Weighing side-chain swaps in a minibinder

The target is a bacterial translational machinery protein, or possibly one domain of it: MNNYVVWLDSKDAHIFSLKTTGIEKTHLKKSESDHHRTPKSDMHKDKNAEPYYHHLAERLKDADQVLLMGPGLAKTHFKDYLDSHEANTLAKKIIGIETVEKMTENQIMASARKFFKHYDLFNSPI

The starting minibinder is: SRRQRRLRAYLRRVIRVIERVAREDPRHRPRFAALAAEARALLARRSDISKEEVLGIYDAYDALLIREGLDGGYPLQPLRRMRAQLAAV

All structures and binding effects here are computed, and none is measured.

Would the swap P78I make the starting design a better or a worse binder?

Prediction: A far worse binder. The binder's Pro78, in helix 4, rests against the target's Tyr119 and Phe122, and with isoleucine no reliable complex emerges. Proline's compact ring may fit these aromatics better than a branched side chain. The start remains the baseline, the design each step must beat.

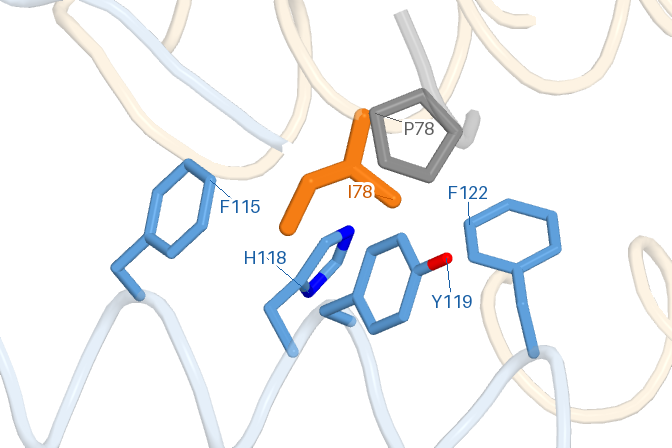
P78I, with the old side chain gray, the new one orange, and target residues Phe115, His118, Tyr119 and Phe122 blue. These views use one predicted model apiece and draw its polar contacts as dashes; the discussion ignores those that don't recur across predictions.

Does M82L improve recognition of the target?

Prediction: No, recognition worsens. The binder's Met82, also in helix 4, lies against the target's Phe122 and Ile126, while the leucine variant cannot be placed with confidence. Both side chains are hydrophobic, so methionine's reach and flexibility may be what matters. Met82 stays.

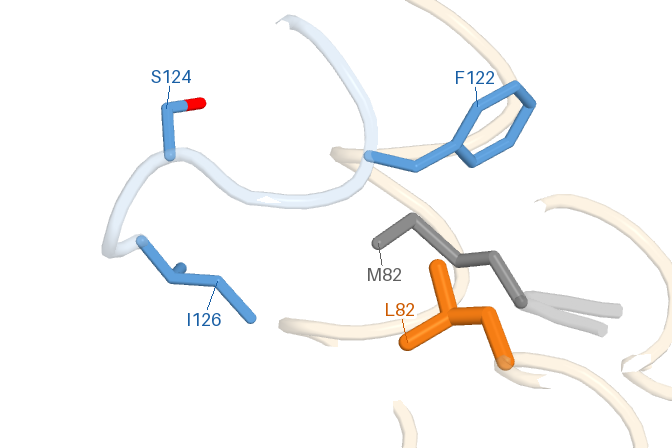
M82L beside target residues Phe122, Ser124 and Ile126.

Up, down or flat: how does G72S affect binding?

Prediction: Flat. The binder's loop residue Gly72 only grazes the target's Glu98 and Phe115, and serine makes no lasting contact. Little seems to be lost or gained, and the baseline stands.

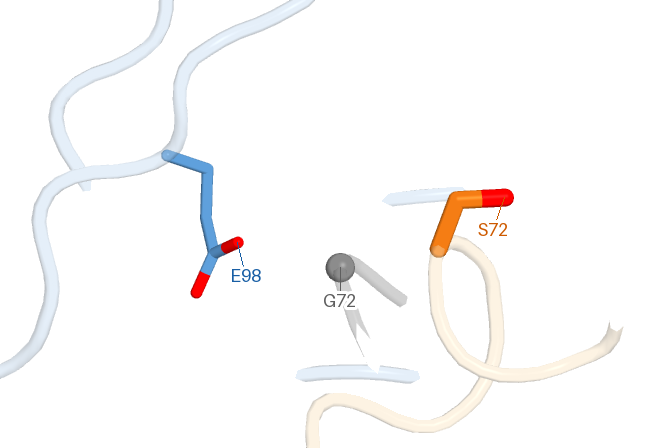
G72S near the target's Glu98.

Would a variant with P75Y and L79V lose grip on the target?

Prediction: Yes, its grip would loosen greatly. The binder's loop residue Pro75 sits against the target's Phe115 and His118, its backbone hydrogen-bonding to His118, while Leu79 in helix 4 meets the target's Phe122. The variant has no dependable binding mode. Tyrosine may be too bulky or valine too short, but this step cannot separate them. Neither is kept.

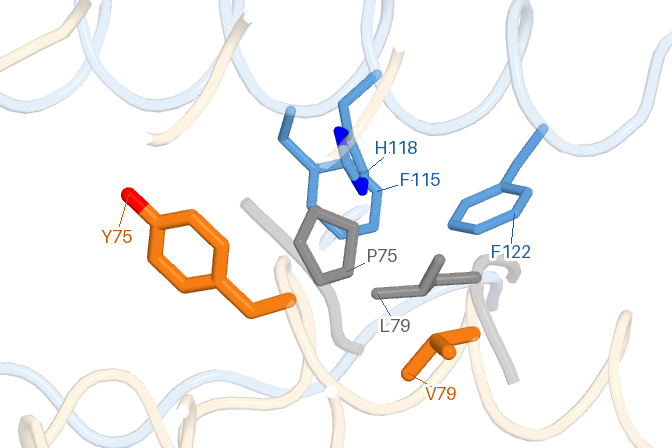
P75Y and L79V with target residues Phe115, His118 and Phe122.

Do G72P and M82H together make a better or a worse binder?

Prediction: A worse binder. No convincing complex is modelled. Proline could strain the binder's loop where Gly72 skims the target's Glu98 and Phe115, and polar histidine could be a poor substitute for methionine against the target's Phe122 and Ile126. Either may be responsible, and both are dropped.

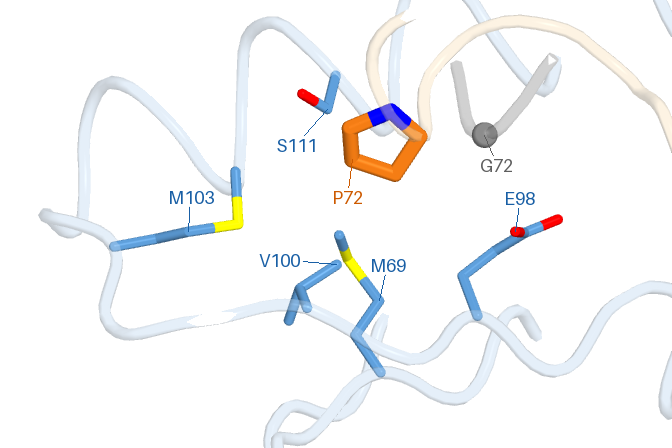
G72P with target residues including Glu98, Val100 and Ser111.

Does G73I confer improved recognition of the target?

Prediction: Yes, recognition improves. Gly73, in the binder's loop, hardly reaches the target's Lys114 and Phe115. Isoleucine lies against Lys114, and its backbone hydrogen-bonds to the backbone of Phe115. Lysine's long hydrocarbon stem plausibly suits a hydrophobic neighbour, and replacing glycine may also steady the loop. G73I joins the baseline.

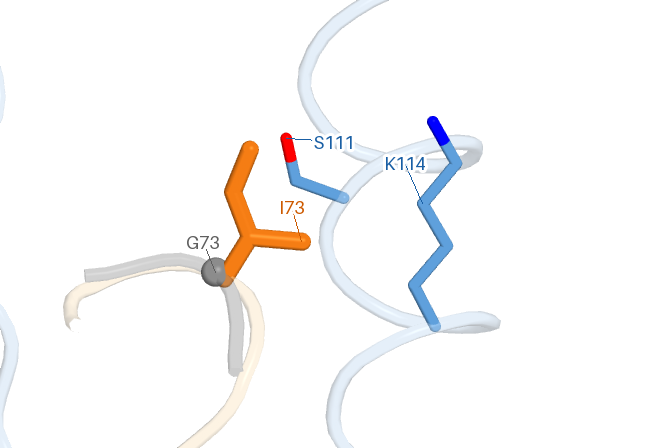
G73I beside the target's Ser111 and Lys114.

Does binding go up, go down or stay flat with A9V?

Prediction: Flat. Alanine and valine at this spot in helix 1 both just brush the target's Ile126, but the binder shifts. Its Arg12 now meets Ile126, its Val14 meets the target's Phe122, and its Arg16 hydrogen-bonds to the target's Leu121 backbone. Meanwhile its Tyr10 leaves Ile126, and its Arg13 loses hydrogen bonds to the target backbone at Leu121 and Ser124. These changes appear to cancel, and Ala9 stays.

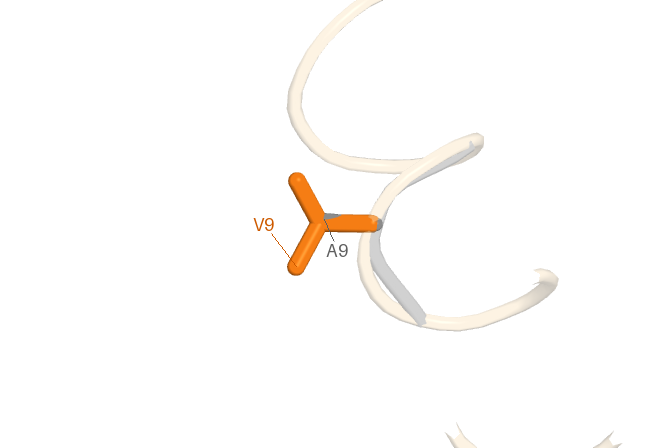
A9V, with the old binder laid onto the new pose and no target residue near enough to draw.

If R13K and P75G were made together, would the binder lose grip?

Prediction: No, its grip stays about the same. Arg13, in the binder's helix 1, hydrogen-bonds to the target backbone at Leu121, Ser124 and Pro125 and touches Ser124 and Ile126. Lysine, also a long positive donor, loses the Pro125 bond but adds one to Ser124's side chain, and lies against the target's Phe122 and Ile126. In the binder's loop, Gly75 gives up proline's packing, while Tyr74 takes over the backbone hydrogen bond to the target's His118. Such compensation may explain the tie. Neither swap is kept.

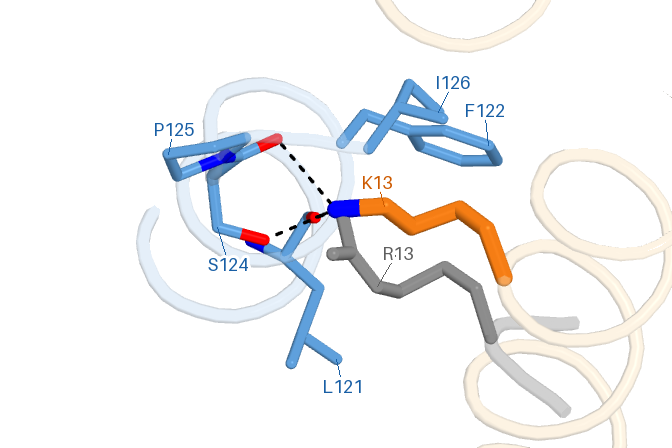
R13K among target residues Leu121, Phe122, Ser124, Pro125 and Ile126.

Can you judge whether R16E gives a better or a worse binder?

Prediction: A better binder. Arginine and glutamate at this helix 1 position both make only glancing contact with the target's Leu121, so the contacts do not explain the gain. Perhaps making an arginine-rich helix less positive helps near the target's lysines. R16E enters the baseline alongside G73I.

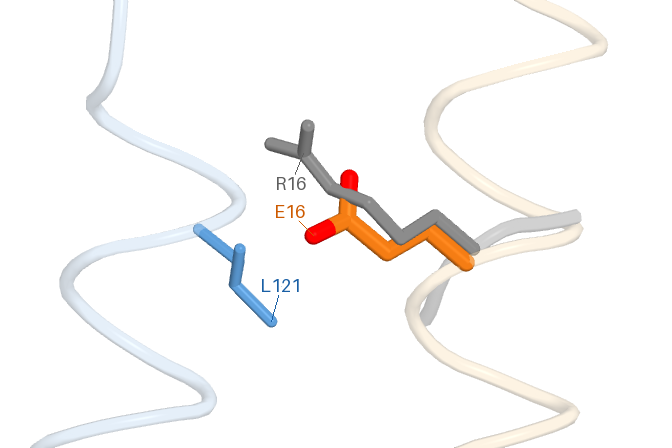
R16E near the target's Leu121.

Does Y10S help the binder recognize its target?

Prediction: No, recognition worsens sharply. Tyr10, in the binder's helix 1, leans on the target's Ile126, and the serine variant finds no clear placement. A small polar side chain probably cannot cover isoleucine as an aromatic ring does. Tyr10 stays.

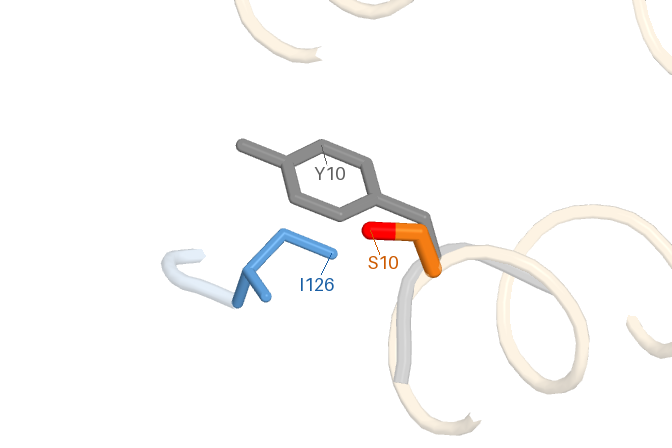
Y10S laid onto the earlier design's pose, beside the target's Ile126.

Up, down or flat: what does Y58E do to binding?

Prediction: Far down. The binder's Tyr58, in helix 3, only skims the target's Phe122, so direct contact hardly explains why the modelled complex becomes unreliable. Glutamate may put a charge too near a hydrophobic surface, or disturb the binder's own fold. The baseline holds.

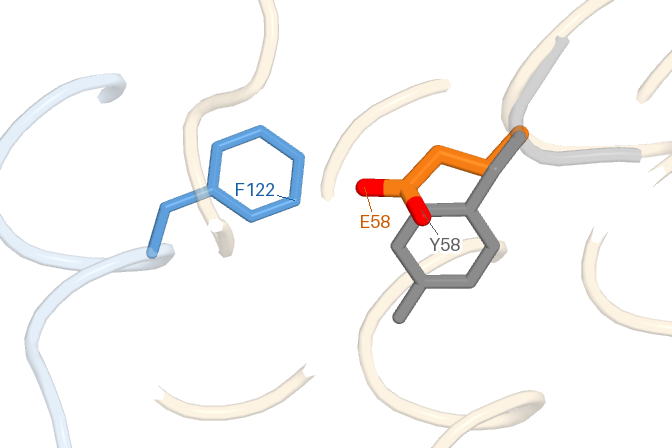
Y58E laid onto the earlier design's pose, near the target's Phe122.

Would I73G together with V89Q cost the binder its grip?

Prediction: Yes, its grip would loosen greatly. Returning the binder's loop position 73 to glycine removes its packing against the target's Lys114. The binder's Pro75 also loses its backbone hydrogen bond to the target's His118, though it gains contact with Tyr119. At the binder's tail, neither Val89 nor glutamine makes steady contact. Given the earlier G73I step, I73G is the likelier cause. Both swaps are dropped.

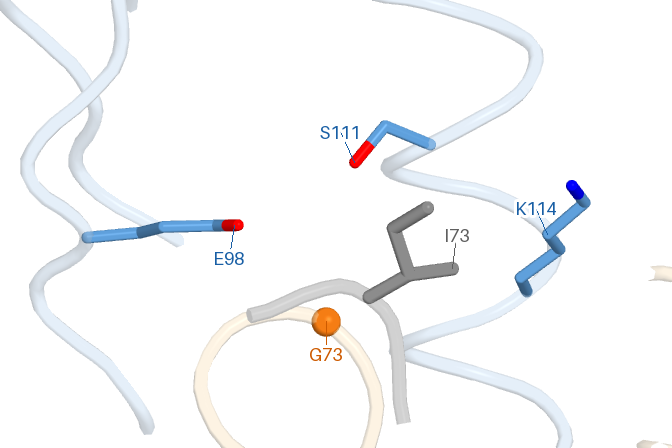
I73G with target residues Glu98, Ser111 and Lys114.

Does P75G on its own make a better or a worse binder?

Prediction: Neither; it stays comparable. Proline's packing against the target's Phe115 and His118 fades to a light touch, but the backbone of the binder's Tyr74 again picks up the hydrogen bond to His118. That bond may matter more than the proline ring. The baseline keeps Pro75.

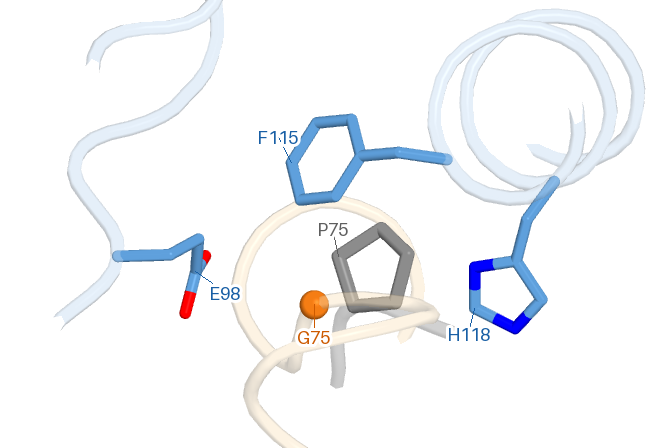
P75G beside target residues Glu98, Phe115 and His118.

Do R13Y and G72R together improve recognition?

Prediction: No, recognition becomes far worse. No trustworthy arrangement is found. Unlike arginine or lysine, tyrosine at binder position 13 probably cannot bridge the target backbone around Leu121 and Ser124. Arginine could also crowd the binder's loop near the target's Glu98 and Phe115, where small serine is tolerated. The cause remains open, and neither swap is kept.

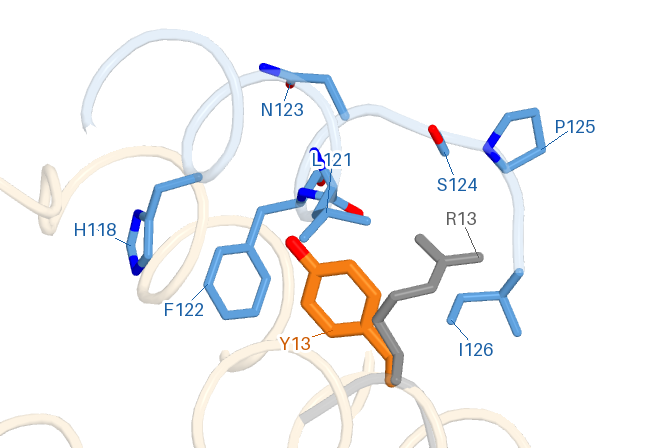
R13Y laid onto the earlier design's pose, with the target's His118 and Leu121 through Ile126.

With V17G and D25E, is binding up, down or flat?

Prediction: Up. The binder's loop residue Asp25 scarcely reaches the target's Lys114, whereas glutamate, one carbon longer, forms a salt bridge with it. In helix 1, Gly17 gives up most of valine's contact with the target's Leu121 and Phe122, but the binder's Arg13 now settles against both, and its Val14 against Phe122. Arg13 stops packing against the target's Ser124, and the binder's Arg20 no longer presses close to the target's like-charged Lys117. The salt bridge, repacking and eased repulsion may all contribute, so neither swap gets sole credit. Both join the baseline.

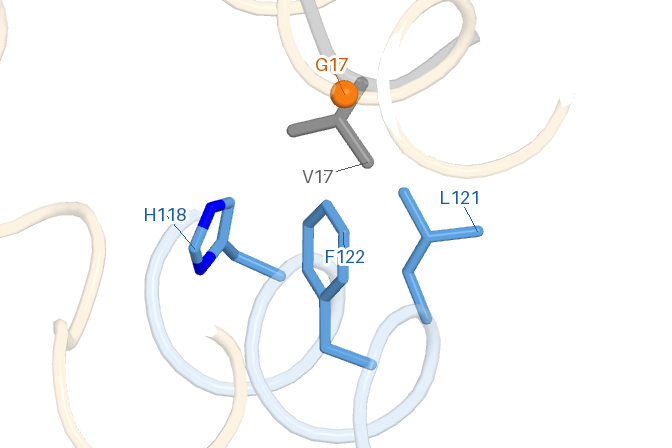
V17G with target residues His118, Leu121 and Phe122.

If E24P and P78V were made, would the binder lose grip?

Prediction: Yes, its grip would loosen greatly. The binder's Glu24, in helix 1, lies along the target's Lys114, and its Pro78 meets the target's Tyr119 and Phe122. The variant's placement is uncertain. Proline may distort the end of helix 1, and valine is branched like the isoleucine tried earlier at 78, but their effects are not separated. Neither is kept.

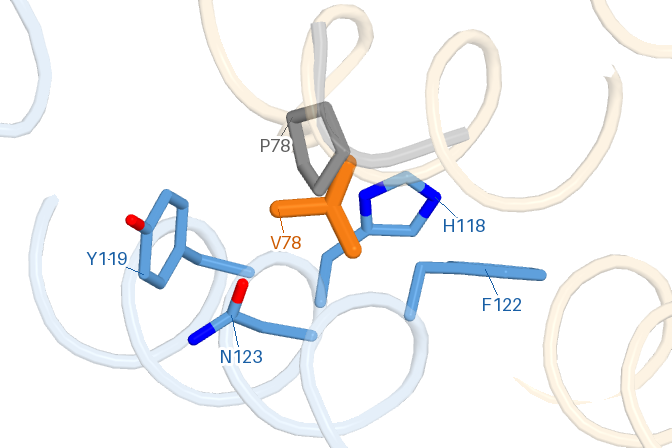
P78V laid onto the earlier design's pose, with target residues His118, Tyr119, Phe122 and Asn123.

The best design of the series carries R16E, V17G, D25E and G73I, and is predicted to bind far better than the start: SRRQRRLRAYLRRVIEGIERVAREEPRHRPRFAALAAEARALLARRSDISKEEVLGIYDAYDALLIREGLDGIYPLQPLRRMRAQLAAV

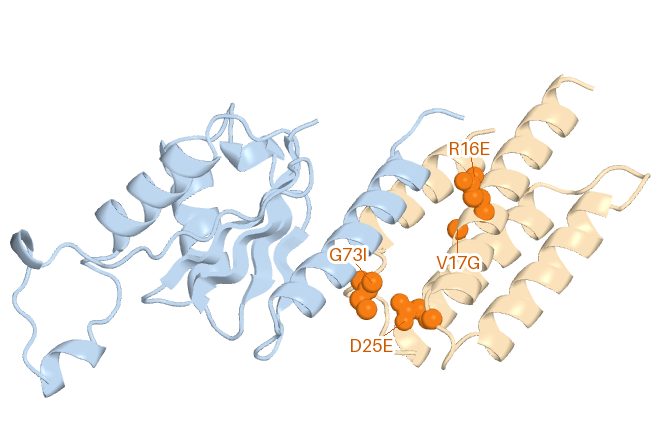
The final complex, with the target pale blue, the binder pale orange and side chains that differ from the start as orange spheres.

The predictions favor a binder that covers the target's Phe115, His118, Tyr119, Phe122 and Ile126 with closely fitting, largely nonpolar side chains: compact proline at binder position 78, leucine at 79, flexible methionine at 82 and tyrosine at 10. They also favor keeping the binder's Tyr58, despite its slight contact. Position 13 calls for a long positive donor, arginine or probably lysine, to reach the target backbone. The target's His118 takes hydrogen bonds from the binder's Tyr61 and from its loop backbone at 74 or 75.

Around the target's Lys114, the predictions favor isoleucine at binder position 73 and glutamate at 25, the latter tested only with glycine at 17. They prefer glutamate to arginine at 16. They disfavor isoleucine-like branching at 78, leucine at 82, a small polar residue at 10, a negative charge at 58 and glycine at 73.